Researcher: This site asks a binder to cover exposed aromatic and aliphatic side chains while accommodating both positive and negative charges around them. It belongs to an ArnR1-like winged helix-turn-helix domain-containing protein from Lentisphaera.

Target: MNDELYRQQIEGLDYQHFLVLYWTMVAEDKREGYNITNVFDDLKLSGVTRTKQSAVSYVETLKYLQFIELREQRNRKSLYLTEHGAKALMRLGEKFDILKSNYLETVK

Starting 68-residue minibinder: SEEIKRMRESASETYKAMVREILEIVDALEPEVGPEKAEELREEGRKEAFRIMIKMVREIIEIAAALQ

Backbone model:
């Protein structure tokens, strides 16, 4: 993938997308299924969204970018991180860390 | 490794716990400060919780890289 195109994809993502990717990784670490209902529940409990449609929108964006994929098991579709998604997660972590460091630099 | 996986889960749990506590505090304050200020406090709290989570995640990445 062209590095400039990849940087543009990351620039368009926000902290909600980071959370979804991260929670997907954590679920995989625990060998647990993680579906869209779980995404909605986590986002709602974190006060990030009140609507399932917003959660679906975040998931669809990540799927379109091929950072996640959905696999069907027992009539449920679960989220799984792709290799691109794992790299995107790291890049987003760097993005948000840089933004915070610059903002808090004067407070030390 | 199993330790790295625990650290990753802990970062997520810390974030969720911080946000839950902040939302409970703001809910208790809302009658006094009003709904507009309360929503500002919730957003500020979520951003601060996220900043803390990002610092934890970055440390975990550095530790994982050092163990390779």
């Amino acid at each position: 993938m062209n590095d400039e195109l990849y940087r543009q994809q990351i620039e368009g993502l926000d902290y909600q997308h980071f959370l979804v990717l991260y929670w997907t990784m954590v679920a995989e670490d625990k060998r647990e299924g993680y579906n869209i209902t779980n995404v909605f529940d986590d986002l709602k409990l974190s006060g990030v969204t009140r609507t399932k449609q917003s959660a679906v929108s975040y998931v669809e964006t990540l799927k379109y970018l091929q950072f996640i994929e959905l696999r069907e098991q027992r009539n449920r579709k679960s989220l799984y991180l792709t290799e691109h998604g794992a790299k995107a997660l790291m890049r987003l972590g760097e993005k948000f860390d840089i933004l915070k460091s610059n903002y808090l630099e004067t407070v030390k | 490794s199993e330790e790295i996986k625990r650290m990753r889960e802990s970062a997520s749990e810390t974030y969720k716990a911080m946000v839950r506590e902040i939302l409970e505090i703001v809910d208790a304050l809302e009658p006094e400060v009003g709904p507009e200020k309360a929503e500002e406090l919730r957003e500020e709290g979520r951003k601060e919780a996220f900043r803390i989570m990002i610092k934890m995640v970055r440390e975990i990445i550095e530790i994982a890289a050092a163990l390779q």

Modeller: All structures and outcomes here are computed, not measured. Binder helix 1 runs past target W23, V26 and K30, while helix 2 covers target F18 and F96.

Researcher: The first binder swaps are F50W+I52K+I61V, in helix 2. F50 nestles among target Y15, F18, L19 and F96, I52 has no steady partner, and I61 grazes target M90. Better, worse or tie?

Modeller: Predicted to be far worse. W50 keeps the same neighbours, but binder I54 loses target F96 and binder R58 loses its salt bridge to target E94. The larger ring may displace the helix.

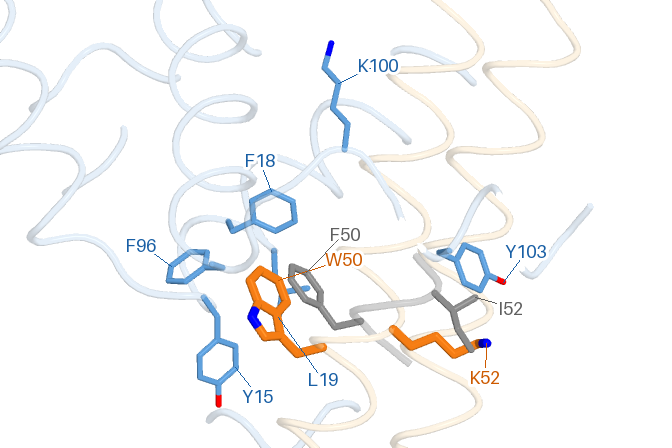
F50W and I52K near target Y15, F18, L19 and F96, with old side chains gray, new ones orange and target residues blue. These views use one predicted model apiece and draw its polar contacts as dashes; the description keeps to bonds found in a majority of the models.

Researcher: In helix 1, R8 hydrogen-bonds to the backbone at target Y22, touches target M25 and pairs with target D29, while A11 brushes that tyrosine. Any penalty from R8V+A11F?

Modeller: Yes, a large predicted penalty, and no reliable bound arrangement emerges. Valine lacks arginine's reach and polar tip, which may contribute.

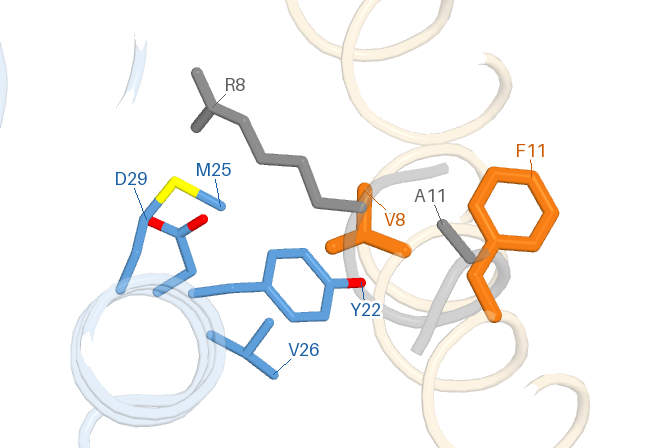
R8V and A11F beside target Y22, M25, V26 and D29.

Researcher: R8M+L23F+M53Q changes that arginine, L23, which skims target L45, S46 and G47, and M53, which rests on target L19 and Y22. Is binding predicted to drop?

Modeller: Yes, sharply, with the binder's placement uncertain. Removing arginine's polar end or putting an amide against hydrophobic surface could each be costly.

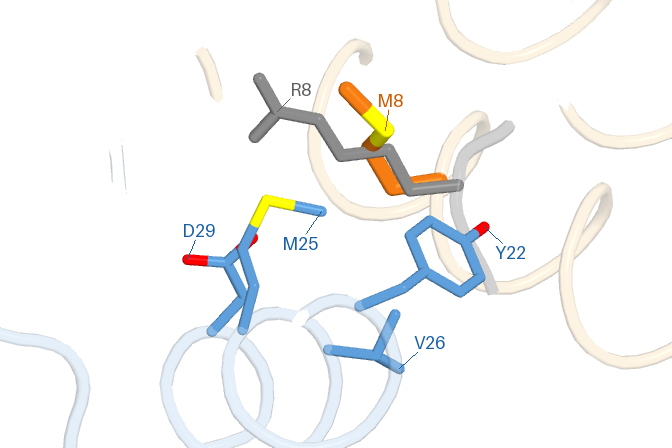
R8M beside target Y22, M25, V26 and D29.

Researcher: E9 touches target V26 and forms a salt bridge with target K30, and F50 sits in the aromatic cluster. How does E9R+F50V affect complex formation?

Modeller: It is predicted to be strongly disfavoured, despite new contacts with target Y103. R9 puts positive charge beside the lysine, V50 falls short of target F96, and binder M53 loses target L19. Charge and packing probably both suffer.

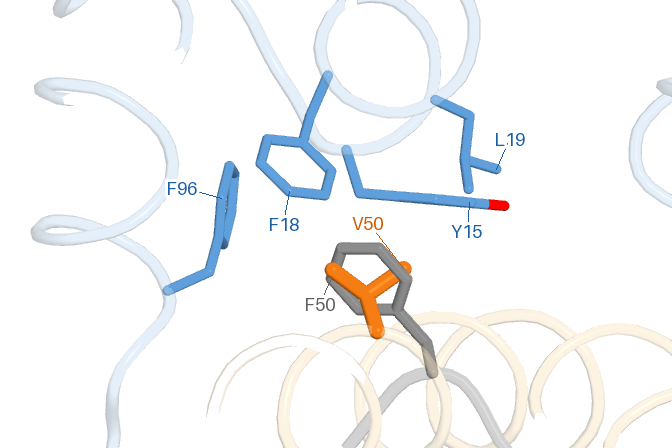
F50V among target Y15, F18, L19 and F96.

Researcher: R8Y+E9Q+R58E replaces the salt-bridge partners of target D29, K30, E94 and D97. Gain, loss or no change?

Modeller: A large predicted loss, without a trustworthy structure. Those charge pairs become impossible, and E58 would probably repel target E94 and D97.

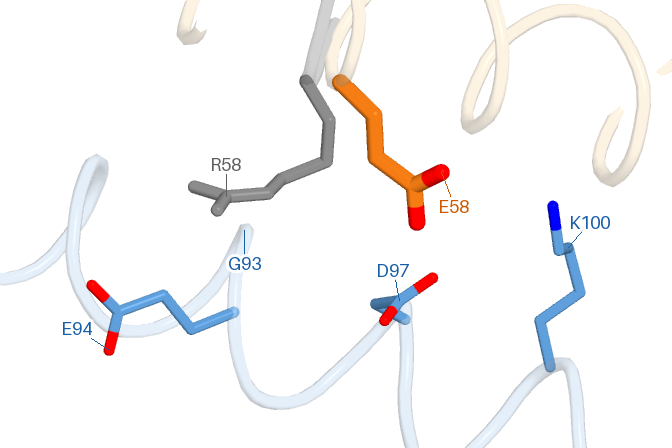
R58E near target G93, E94, D97 and K100.

Researcher: K5 touches target D29 near the like-charged target R31, A11 grazes target Y22, and F50 occupies the cluster. Is K5R+A11V+F50M better, worse or tied?

Modeller: Far worse by prediction, and the docking is unresolved. Flexible methionine may replace a flat ring poorly, though the other swaps could share the blame.

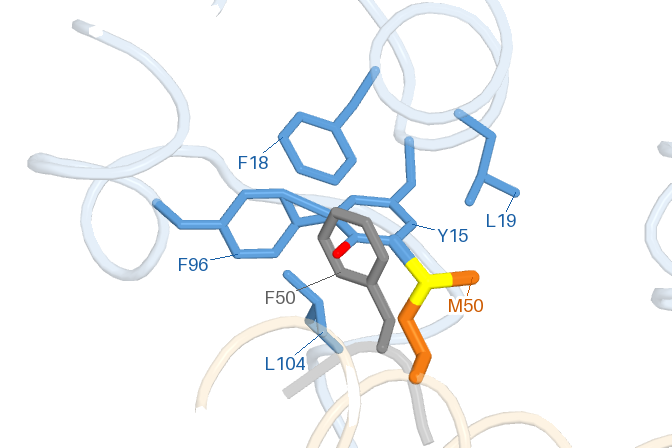
F50M among target Y15, F18, L19, F96 and L104.

Researcher: In helix 2, K47 has no lasting contact and I61 only brushes target M90. Any penalty from K47M+I61D?

Modeller: None; it's a predicted bonus, and this becomes the best design so far. M47 lies against target Y15, while D61 has no steady partner. Binder R8 gains packing against target Y22 but loses its salt bridge. Methionine plausibly extends the hydrophobic interface, although its effect isn't isolated.

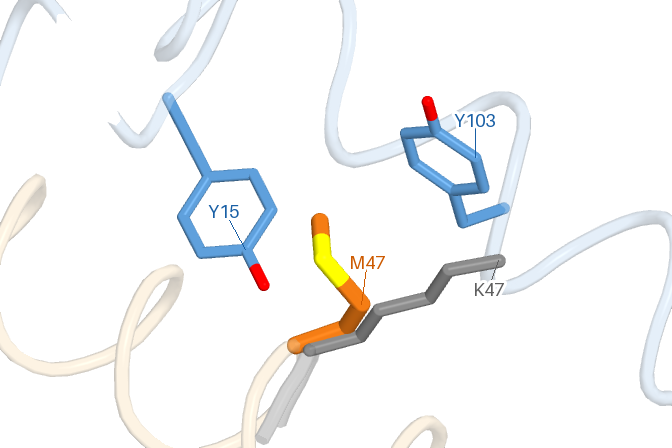
K47M beside target Y15 and Y103.

Researcher: Suppose S10E+I22V+I25T is added, at helix 1 positions with no steady hold on the target. Is binding predicted to drop?

Modeller: No, it's predicted to rise, so these swaps are carried forward too. The new residues make no steady contacts either, leaving the gain unexplained.

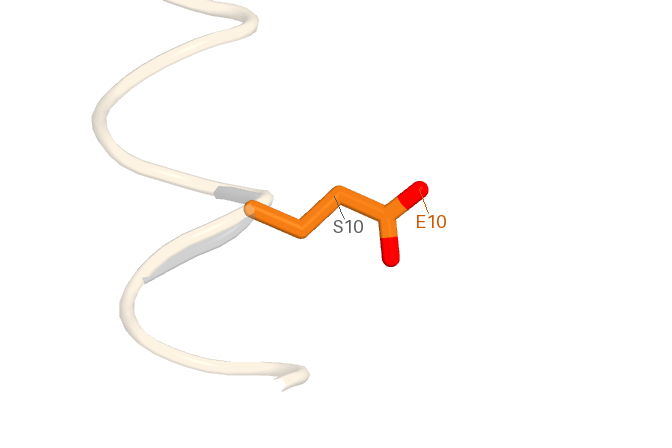
S10E, with no target residue close enough to draw.

Researcher: F50 still meets target Y15, F18, L19 and F96, whereas E59 has no regular partner. What does F50Y+E59Q do to complex formation?

Modeller: It is predicted to be strongly disfavoured relative to the best design so far, with no dependable geometry. Tyrosine's hydroxyl may fit poorly among those hydrophobic neighbours.

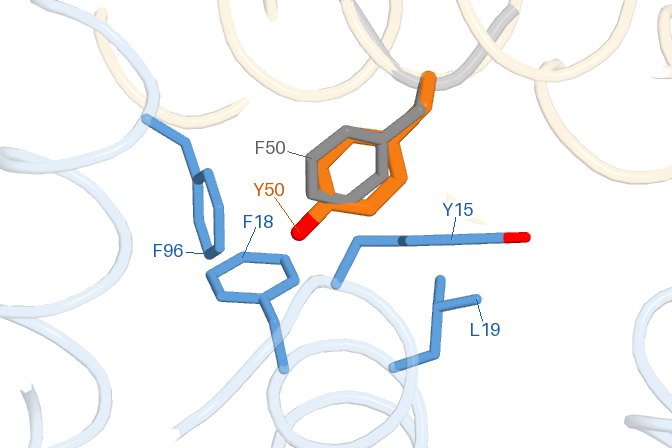
F50Y, overlaid on the earlier design's pose, with target Y15, F18, L19 and F96.

Researcher: S12 touches target Y22 and hydrogen-bonds to target W23, while T25 and A66 lack stable contacts. Gain, loss or no change from S12F+T25I+A66E?

Modeller: A large computed loss, with placement in doubt. Phenylalanine cannot make serine's side-chain hydrogen bond and probably crowds the site.

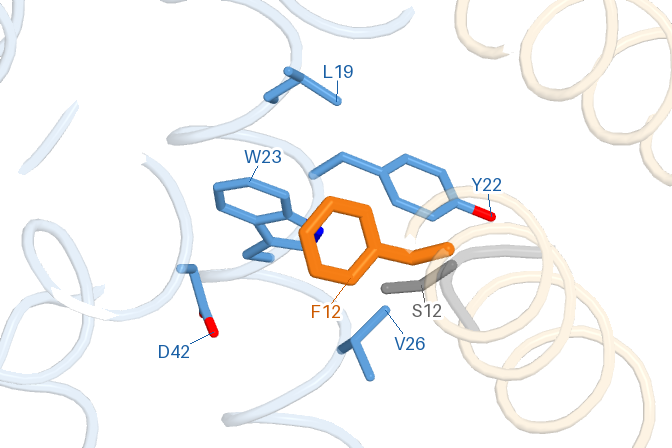
S12F, overlaid on the earlier design's pose, near target Y22, W23 and V26.

Researcher: V19 rests on target S46, E43 grazes target Y15, and R58 touches target E94 while pairing with target D97. How would you tag V19Q+E43D+R58E: better, worse or tie?

Modeller: Far worse in the prediction, with no convincing complex. Charge reversal beside two acids is again a plausible cause.

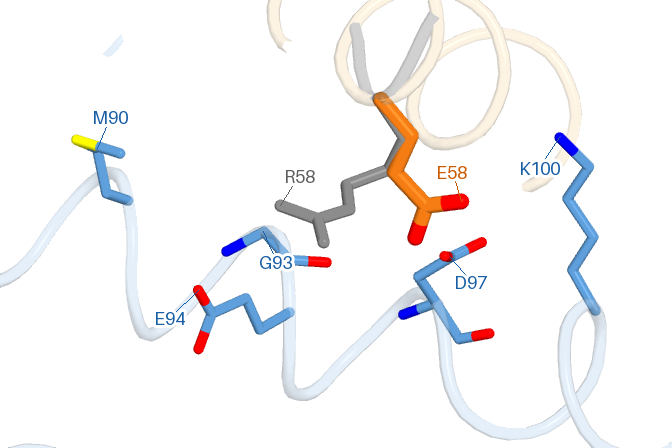
R58E, overlaid on the earlier design's pose, near target E94, D97 and K100.

Researcher: Neither T14 in helix 1 nor L67 in helix 2 steadily engages the target. Any penalty from T14K+L67Q?

Modeller: None predicted, and no bonus either, so the candidate isn't kept. Both new residues stay out of steady contact, which probably explains the tolerance.

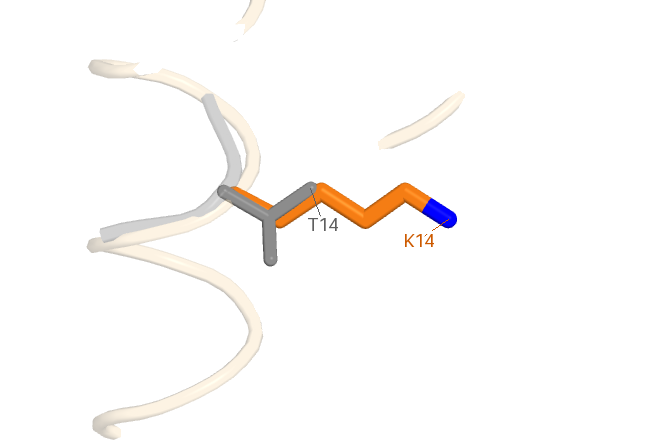
T14K, with no target residue near enough to show.

Researcher: E9 pairs with target K30, R46 hydrogen-bonds to the backbone of target G47, and I54 contacts target F18, F96 and D97. With E9W+R46I+I54R, is binding predicted to drop?

Modeller: Yes, steeply, and the arrangement is uncertain. The swaps probably remove polar links while pushing a charge against aromatic rings.

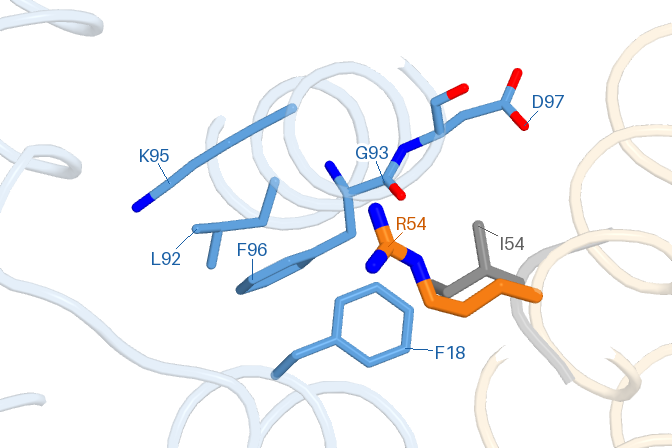
I54R, overlaid on the earlier design's pose, near target F18, F96 and D97.

Researcher: Binder Y15 leans on target L19 and W23, F50 fills the cluster, and R58 pairs with target D97. What is the outlook for complex formation with Y15V+F50W+R58V?

Modeller: It is predicted to be heavily disfavoured, and the contacts can't be assigned reliably. Lost aromatic coverage, an oversized ring and a missing salt bridge could all contribute.

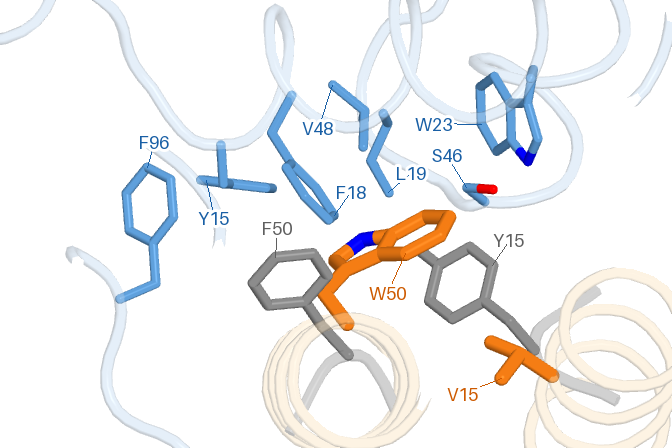
F50W and Y15V near target Y15, F18, L19, W23 and F96.

Researcher: F50L+R58F alters the same cluster residue and the same partner of target D97. Gain, loss or no change?

Modeller: A predicted loss. L50 keeps target Y15 and F18 but loses target L19 and F96. F58 spreads over target M90, G93, E94 and D97 without a salt bridge. That packing, and new hydrogen bonds from binder E43 and R46 to target Y15, apparently fail to compensate.

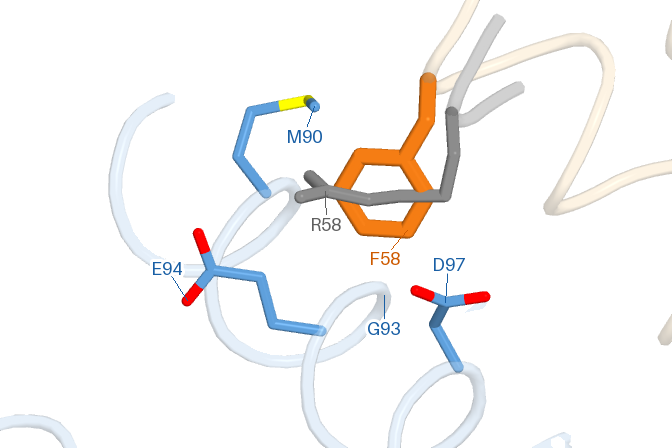
R58F beside target M90, G93, E94 and D97.

Researcher: Y15F+F50Y takes a hydroxyl off the ring touching target L19 and W23, and adds one to the ring in the cluster. Better, worse or tie?

Modeller: Predicted to be worse. F15 keeps both partners, while Y50 holds target Y15 and L19 but loses target F18 and F96. That suggests position 50 is the likelier cause.

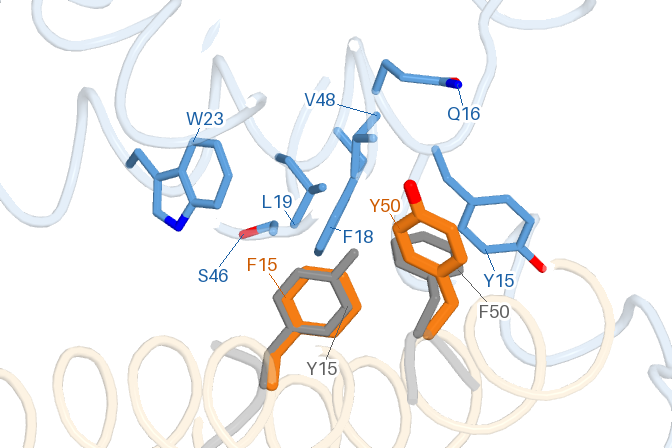
F50Y and Y15F near target Y15, F18, L19 and W23.

Researcher: Which design comes out best overall?

Modeller: The one carrying S10E+I22V+I25T+K47M+I61D, which has a confidently modelled interface and is predicted to bind better than the start.

Final design: SEEIKRMREEASETYKAMVREVLETVDALEPEVGPEKAEELREEGRMEAFRIMIKMVREIDEIAAALQ

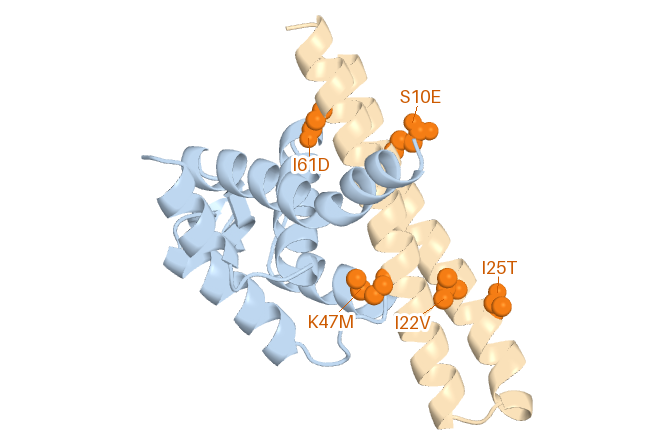
The final complex, with the target pale blue, the binder pale orange and side chains that differ from the start as orange spheres.

Researcher: What does this target want from a binder?

Modeller: The predictions favour a hydrophobic face on helix 2, with F50, M53, I54 and V57 covering target F18, L19, Y22 and F96, and M47 extending onto target Y15. Every candidate replacing F50 fares worse, whether the replacement is larger, smaller or more polar.

On helix 1, they favour a small hydrogen-bonding residue at 12 and an aromatic ring at 15. Around the edge, binder E9, K16 and R58 complement target K30, D42 and D97 respectively, while binder R8 and R46 make backbone hydrogen bonds.

Swaps always come in groups here, so each preference is an inference. Still, the predictions argue against reversing those charges, crowding position 12 or making the hydrophobic face polar. They leave the most freedom at positions with little or no target contact.